Editing a minibinder against an HTH-type transcriptional regulator

The target is an HTH-type transcriptional regulator from Roseobacteraceae.

Target sequence: MPPQAIEQRSEFIEMVGLMVQTFGLRRISGRILGLLVFDGAVLSAQDMAEVLETSKGNVSAGLQELQAKSVIHKISHSGDRTTFYELLDHPYAELLTQSCARARKSASAILETLDVVEAEDRERNYRLAQFAQFYVRIADAMEDAGKRILATRCL

Starting binder: MSRRRKQRIIFRFLRKMYRLIRNGDYREQRRSFREFRREFRDDDDDDEIRDLLDLAEVLVEYFPGFIPDVFLIILMLYELVKRRS

In silico complex, binder last:
Amino acid sequence: MPPQAIEQRSEFIEMVGLMVQTFGLRRISGRILGLLVFDGAVLSAQDMAEVLETSKGNVSAGLQELQAKSVIHKISHSGDRTTFYELLDHPYAELLTQSCARARKSASAILETLDVVEAEDRERNYRLAQFAQFYVRIADAMEDAGKRILATRCL
Amino acid sequence: MSRRRKQRIIFRFLRKMYRLIRNGDYREQRRSFREFRREFRDDDDDDEIRDLLDLAEVLVEYFPGFIPDVFLIILMLYELVKRRS
């Protein structure tokens, strides 16, 4: 791999490691995800540990987390004790569902606040209602996008 | 535009987004997305690409708390572009 590609790969891996922490995932899970996306490969835990310069135990923990989130799946060949991993066909569908759920929860919390606050401050209450409506619209958009992506792949 | 060029544009944007998230510069995040979106103007008749870009645009313009979700959506776009010939 050319030296510029190695630097780009490393930057991408670290970027994804940072980004997945906002979804409550471990940094190692994001580094594994970034590696799989960038290389487009089917890799073993040993392959990943070598490339990521980390322990096999750390990689195993990240793989377990990504598998639980439906980002990756195991691949086993008949008679081969080594387990390989690759991205699922819809590796972000569950994370998008969680984002939709988070947006809907935020909208509900704002609406519950509106139920208990003083009615006299009509401008504040209007702002809160508008804020809740934006979260509802975003949740609807995320749900619609997810349905369209999944439906396209079924065909 | 070629698949390889689209992939390069997507990687460039993801790299820039990563830096902008670290810096907390919301105004630059919005500007960077607008520049990125313009590179895909010719793909407006591709429903899947358009829908992902439309969703990302709404989040970037109006919901800065969802910028990490924009990153996820752009990763979805990258996978879509990778699979198309």
């Amino acid at each position: 791999m050319p030296p510029q590609a190695i630097e780009q790969r490393s930057e991408f891996i670290e970027m994804v490691g940072l980004m997945v922490q906002t979804f409550g995932l471990r940094r190692i899970s994001g580094r594994i995800l970034g590696l799989l996306v960038f290389d487009g490969a089917v890799l073993s835990a040993q392959d990943m540990a070598e490339v990521l310069e980390t322990s096999k135990g750390n990689v195993s923990a990240g793989l377990q987390e990504l598998q639980a989130k439906s980002v990756i799946h195991k691949i086993s060949h008949s008679g081969d004790r080594t387990t390989f991993y690759e991205l699922l066909d819809h590796p972000y569908a569950e994370l998008l569902t969680q984002s939709c759920a988070r947006a809907r929860k935020s909208a509900s919390a704002i609406l519950e606040t509106l139920d208990v606050v003083e009615a006299e401050d009509r401008e504040r209450n209007y702002r809160l209602a508008q804020f809740a409506q934006f979260y509802v619209r975003i949740a609807d958009a995320m749900e619609d996008a997810g349905k369209r992506i999944l439906a396209t792949r079924c065909l | 535009m070629s698949r390889r060029r689209k992939q390069r544009i997507i990687f460039r944007f993801l790299r820039k987004m990563y830096r902008l998230i670290r810096n907390g510069d919301y105004r630059e995040q919005r500007r960077s997305f607008r520049e990125f979106r313009r590179e895909f103007r010719d793909d407006d008749d591709d429903d899947e690409i358009r829908d992902l870009l439309d969703l990302a645009e709404v989040l970037v313009e109006y919901f800065p708390g969802f910028i990490p979700d924009v990153f996820l959506i752009i990763l979805m776009l990258y996978e879509l572009v990778k699979r198309r010939s």

All structures here are predicted, and every binding outcome is computed from them rather than measured.

Trial 1 edits the starting binder, the first parent: L to F at position 55 and F to N at position 63. L55 touches target A141 and M142, and F63 touches target F134 and I138. What follows?

Prediction: The score is about level, so the parent stays. The variant cannot be placed reliably, leaving its contacts unknown.

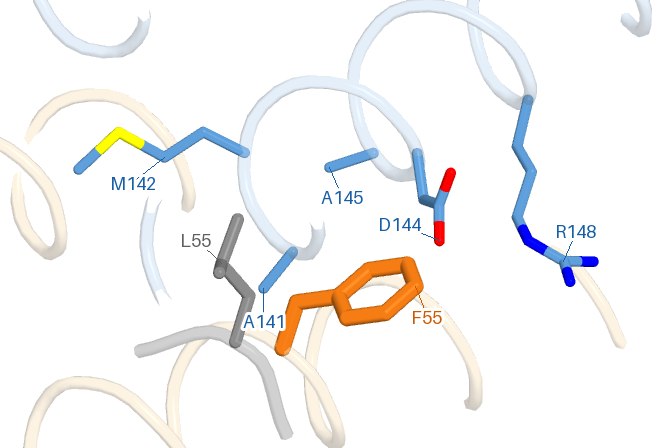
L to F at position 55 near target A141 and M142, with the old side chain gray, the new one orange and target residues blue. Each close-up shows one of several predicted models, with close polar atoms joined by dashes; only those that persist from model to model count as bonds in the text.

Trial 2 changes L to A at positions 14 and 52, which rest against target M15 and I149 respectively. How does the binder fare?

Prediction: It is predicted to bind worse. Its placement is uncertain, though lost hydrophobic surface is a plausible cause.

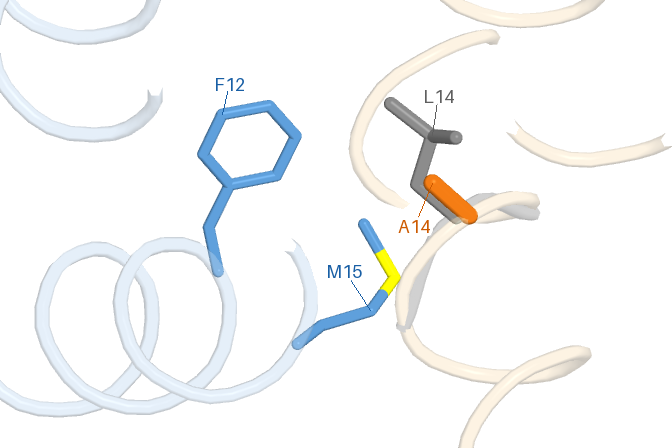
L to A at position 14, with target F12 and M15.

Trial 3 makes F to L at position 11 and E to V at position 48. F11 meets target F12 and F38, while E48 hydrogen-bonds to target T152. What is the effect?

Prediction: Computed binding hardly changes, and the parent stays. The modelled arrangement is too doubtful to explain why.

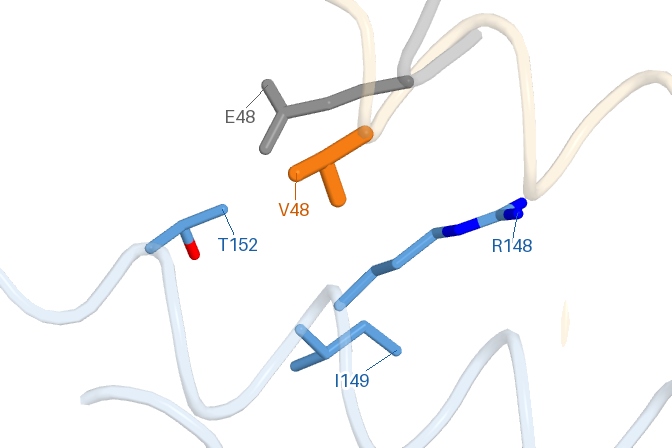
E to V at position 48, with target R148, I149 and T152.

Trial 4 combines R to F at position 15, Y to W at position 62 and E to Y at position 79. R15 forms a salt bridge with target E11, Y62 has no lasting contact, and E79 touches target Y92. What happens?

Prediction: The variant is far superior by the score and becomes the parent. F15 lies against target E11, F12 and M15, while W62 stays unengaged. Y79 reaches target V37, L87 and P91 and hydrogen-bonds to the L88 backbone. Binder E48 also gains a hydrogen bond to target H90. Rings may suit these largely nonpolar patches better than charges, but no edit is isolated.

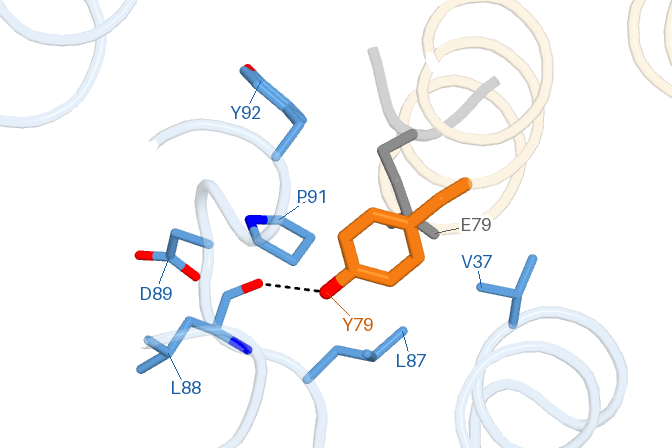
E to Y at position 79, with target V37, L87, L88 and P91.

Trial 5 tries F to W at position 63 and Y to Q at position 78. F63 contacts target F134 and I138, and Y78 contacts target F12 and V37. How does this compare?

Prediction: The pair is predicted to impair binding greatly. W63 retains only target F134, and Q78 only V37. Poorer hydrophobic fit at either site could be responsible.

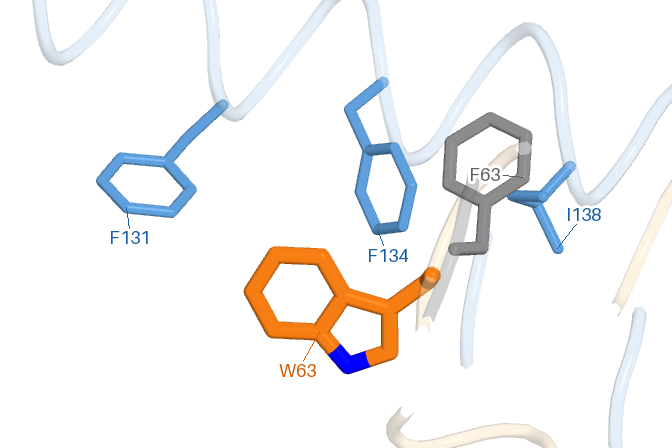
F to W at position 63, with target F131, F134 and I138.

Trial 6 makes D to F at position 51 and G to D at position 65. D51 has a salt bridge with target R148, while G65 has no regular partner. What results?

Prediction: This design is predicted to bind better and becomes the parent. F51 settles against target A145, and D65 finds no partner. A nonpolar contact on this target helix may be worth more than the salt bridge, although D65 could contribute indirectly.

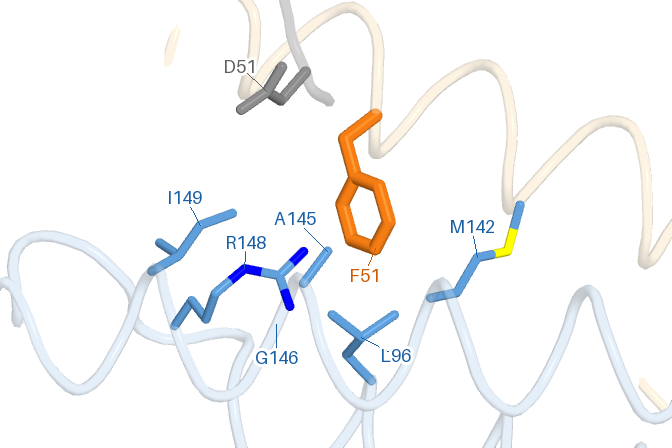
D to F at position 51, with target A145, R148 and I149.

Trial 7 brings D to G at position 54, L to A at position 55 and Y to N at position 79. D54 is unengaged, L55 touches target M142, and Y79 meets target V37, L87, L88 and P91. Where does the score go?

Prediction: It stays about the same, and the parent is kept. G54 remains unengaged, A55 only grazes target M142, and N79 keeps just V37. New contacts elsewhere may compensate, including binder F51 with target Y92 and a salt bridge from binder E48 to target R153.

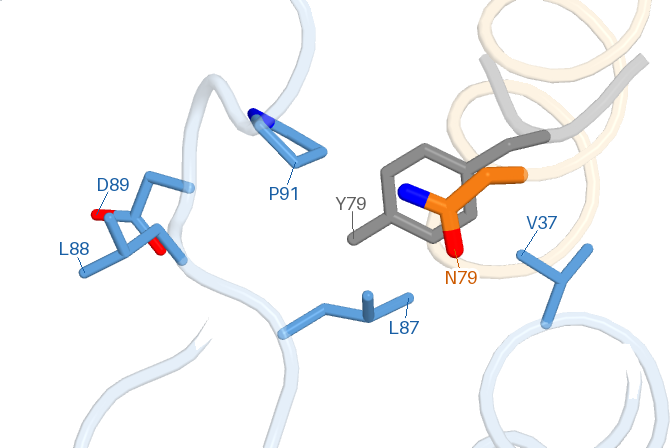
Y to N at position 79, with target V37, L87 and P91.

Trial 8 makes E to D at position 48, P to R at position 68 and L to F at position 75. E48 hydrogen-bonds to target H90 and Y92, P68 touches target F23, and L75 sits among target F12, V16 and L33. What is expected?

Prediction: The design is far inferior by the score. D48 trades those hydrogen bonds for a salt bridge with target R148, R68 meets target T22 and F23, and F75 exchanges target L33 for Y92. Shorter reach at 48 or crowding by the larger residues may be the cause.

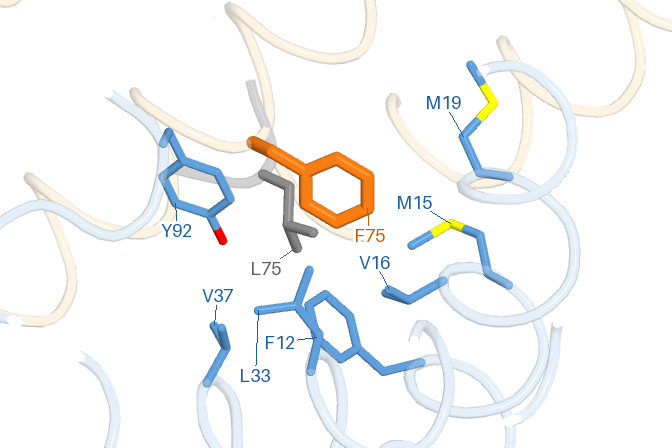
L to F at position 75, with target F12, V16, L33 and Y92.

Trial 9 pairs L to D at position 75 with R to Y at position 83. L75 contacts target F12, V16 and L33, and R83 forms a salt bridge with target D89. What follows?

Prediction: Much worse binding is predicted, with no dependable placement. Burying a charge in a hydrophobic pocket is probably costly, and tyrosine cannot keep the salt bridge.

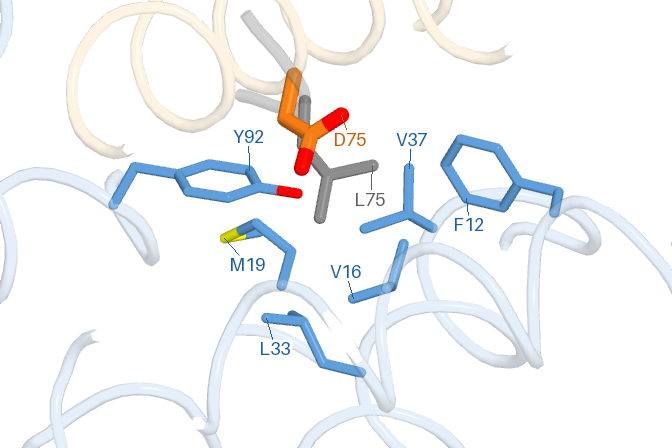
L to D at position 75, with target F12, V16 and L33.

Trial 10 makes Y to F at position 18 and D to P at position 47. Y18 touches target M15 and M19, while D47 has no persistent contact. What do the edits do?

Prediction: They leave the score essentially unchanged, and the parent stays. F18 keeps both target methionines and adds L18, while P47 remains unengaged. The ring appears sufficient without its hydroxyl.

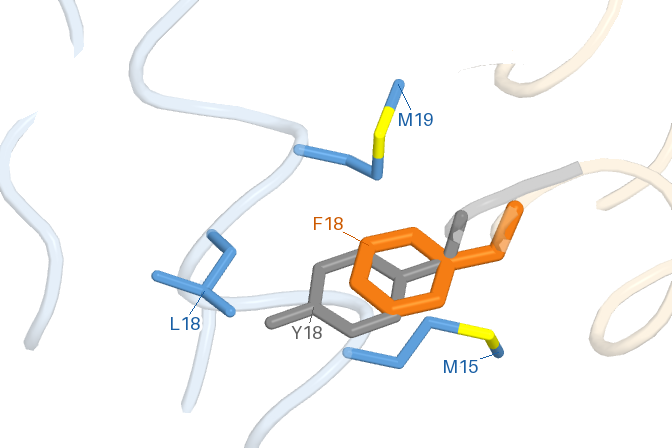
Y to F at position 18, with target M15, L18 and M19.

Trial 11 tests L to K at position 55 and D to S at position 69. L55 meets target M142. D69 touches target F23, hydrogen-bonds to S99 and forms a salt bridge with R102. How does it fare?

Prediction: The edits are predicted to impair binding. K55 merely brushes target A141, and S69 keeps only the bond to target S99. The missing salt bridge, or a charge beside a nonpolar surface, could explain the decline.

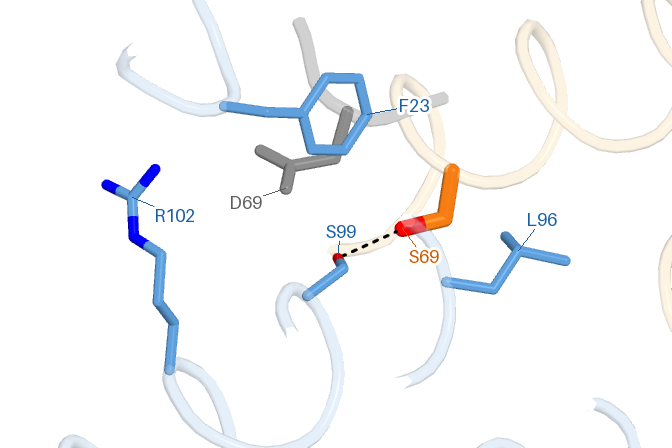
D to S at position 69, with target F23, S99 and R102.

Trial 12 makes Y to F at position 18 and W to Y at position 62. Y18 lies against target M15 and M19, and W62 lacks a consistent partner. What happens?

Prediction: The variant scores on a par with the parent, which stays. F18 again adds target L18, and Y62 touches target F134. With W62 apparently dispensable, the gain in trial 4 more likely comes from positions 15 and 79.

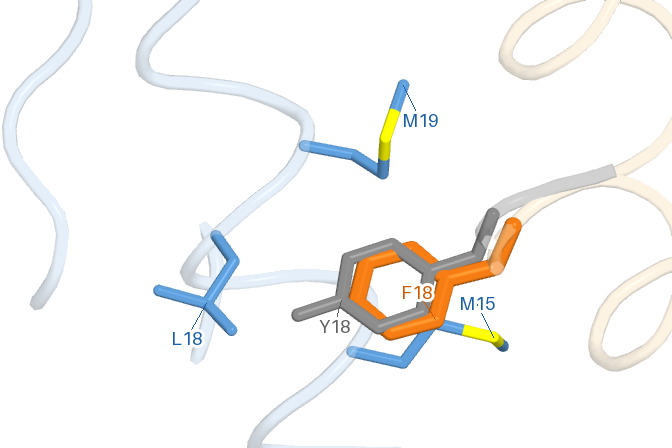
Y to F at position 18, beside target M15, L18 and M19.

Trial 13 combines L to N at position 14, E to W at position 48 and V to K at position 58. L14 skims target F12 and M15, E48 bonds to target H90 and Y92, and V58 touches target I138. What results?

Prediction: The binder is predicted to bind far worse and cannot be positioned with confidence. Losing the carboxylate and putting polar groups at hydrophobic contacts are both possible causes.

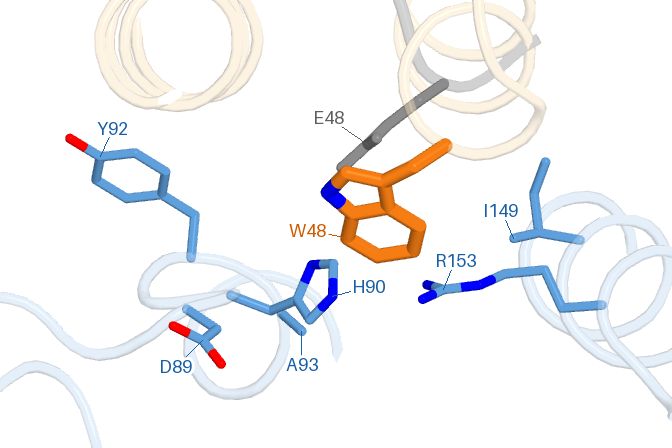
E to W at position 48, with target H90 and Y92.

Trial 14 makes P to L at position 68 and Y to I at position 79. P68 touches target F23, while Y79 meets target V37, L87 and P91 and bonds to the L88 backbone. How does this compare?

Prediction: It is much inferior by the score. L68 spreads across target M19, T22 and F23, and I79 keeps only target V37 and L87. Since trial 7 tolerates losing Y79, bulk at 68 is the likelier problem, though this is unproven.

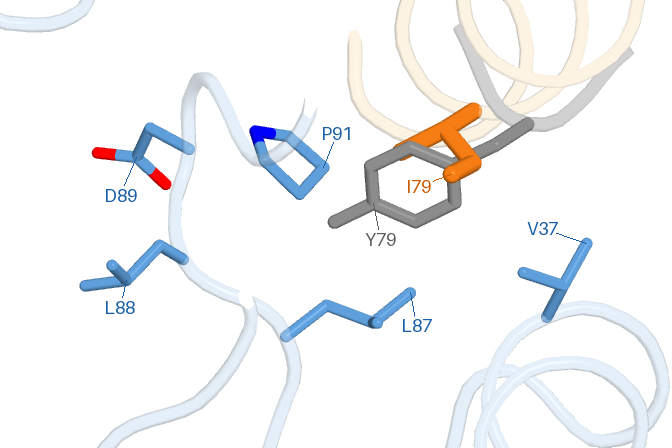
Y to I at position 79, with target V37, L87, L88 and P91.

Trial 15 tries F to Q at position 71 and M to A at position 76. F71 contacts target M15 and M19, and M76 contacts target P91 and Y92. What is the effect?

Prediction: The pair is predicted to improve binding and is carried forward. Q71 keeps target M19 and A76 keeps Y92, while binder F51 gains target I149 and binder I73 gains target L96. Smaller side chains may let the binder seat differently, but the contacts give no firm explanation.

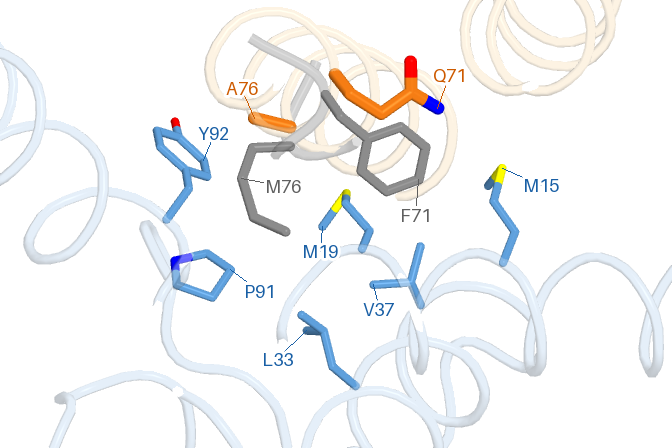
F to Q at position 71 and M to A at position 76, with target M15, M19, P91 and Y92.

Trial 16 makes L to I at position 14 and F to Y at position 66. L14 touches target M15, and F66 touches target R102 and A103. Where does the score go?

Prediction: The variant is far inferior by the score. I14 adds target F12, and Y66 adds target Y135, M142 and a hydrogen bond to the A103 backbone. These gains do not explain the result, although binder F51 loses target A145 and I149, hinting at a shifted fit.

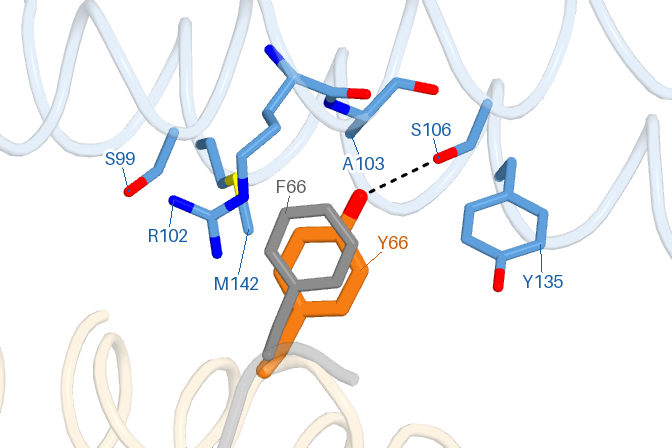
F to Y at position 66, with target R102, A103, Y135 and M142.

Trial 17 pairs E to D at position 48 with F to R at position 63. E48 bonds to target H90 and Y92 and touches I149, while F63 meets target Y135. What follows?

Prediction: Binding is predicted to be much worse. D48 keeps target I149 but bonds to T152 instead, and R63 moves to target F131. Aspartate may be too short to reach H90 and Y92, and arginine may suit the aromatic patch poorly.

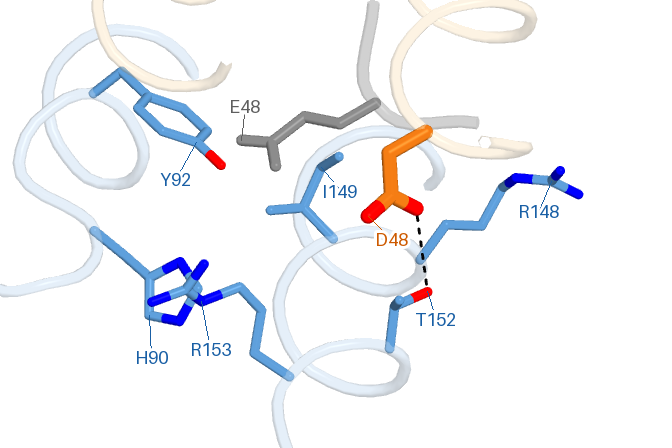
E to D at position 48, with target H90, Y92, I149 and T152.

Trial 18 makes F to V at position 51 and P to G at position 68. F51 contacts target M142, A145 and I149, and P68 contacts target T22. How does the binder fare?

Prediction: It is superior by the score and becomes the parent. V51 meets target A145, R148 and I149, while G68 only skims target T22 and F23. Binder L52, L59 and F66 gain target I149, I138 and Y135 respectively. Less bulk may help these neighbors settle in, consistent with the declines accompanying R and L at 68.

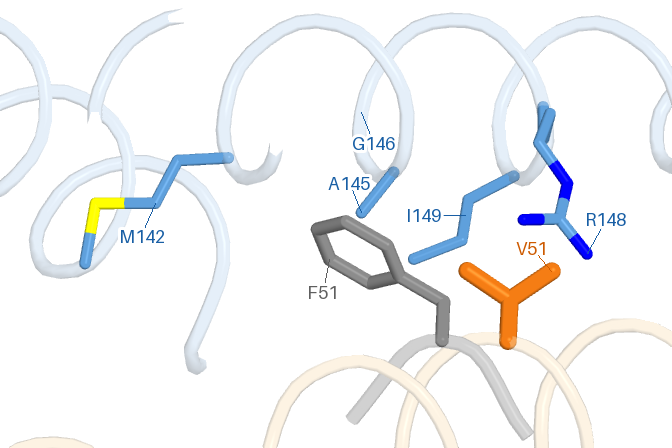
F to V at position 51, with target M142, A145, R148 and I149.

Trial 19 makes E to K at position 48 and L to A at position 75. E48 bonds to target H90 and Y92 and touches I149, and L75 sits among target F12, V16, M19 and L33. What is expected?

Prediction: The edits are predicted to impair binding severely. K48 loses both partners for its hydrogen bonds and bonds to the target I149 backbone, while A75 touches only target M19 and Y92. The lost bonds and an underfilled pocket may both contribute.

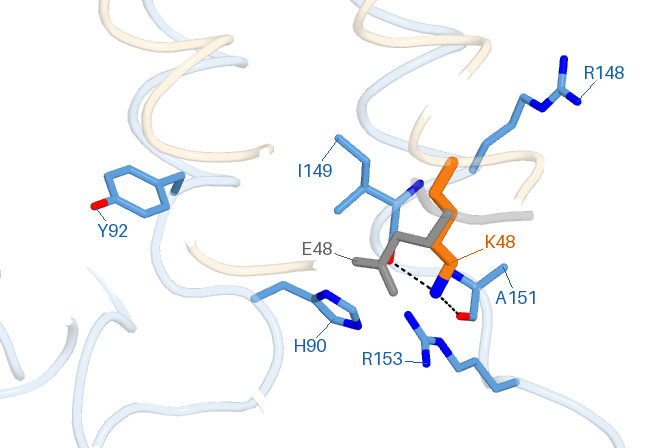
E to K at position 48, with target H90, Y92 and I149.

The best design comes from trial 18 and carries the edits of trials 4, 6, 15 and 18. It is predicted to bind far better than the start, with a confidently modelled interface.

Final binder: MSRRRKQRIIFRFLFKMYRLIRNGDYREQRRSFREFRREFRDDDDDDEIRVLLDLAEVLVEWFPDFIGDVQLIILALYYLVKRRS

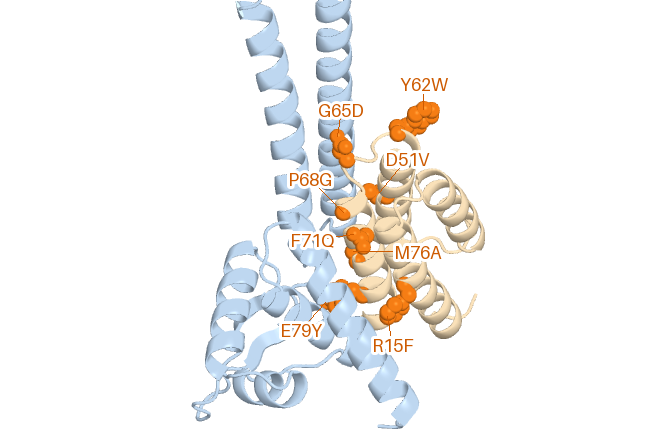
The final complex, with the target pale blue, the binder pale orange and side chains that differ from the start as orange spheres.

The predictions favor a mainly hydrophobic interface, though edits are always grouped, so single-position preferences are inferences. Binder L75 fills the pocket of target F12, V16, M19 and L33, with L72 nearby against target F23 and Y92. Aromatic residues suit binder positions 11, 15, 18, 78 and 79, although Y79 can be replaced in some company. L14 is best retained, as are F63 and F66 near target Y135 and I138. Nonpolar side chains suit binder positions 51, 52 and 55 along the target helix from A141 to I149.

The favored polar anchors are binder E48 with target H90 and Y92, binder D69 with target S99 and R102, and binder R83 with target D89. Small residues are favored at 68 and 76, and glutamine is accommodated at 71. The predictions argue against bulk at 68, positive charge at 55, 58 or 63, a charge or change of size at 75, and replacing E48 once it reaches target H90 and Y92.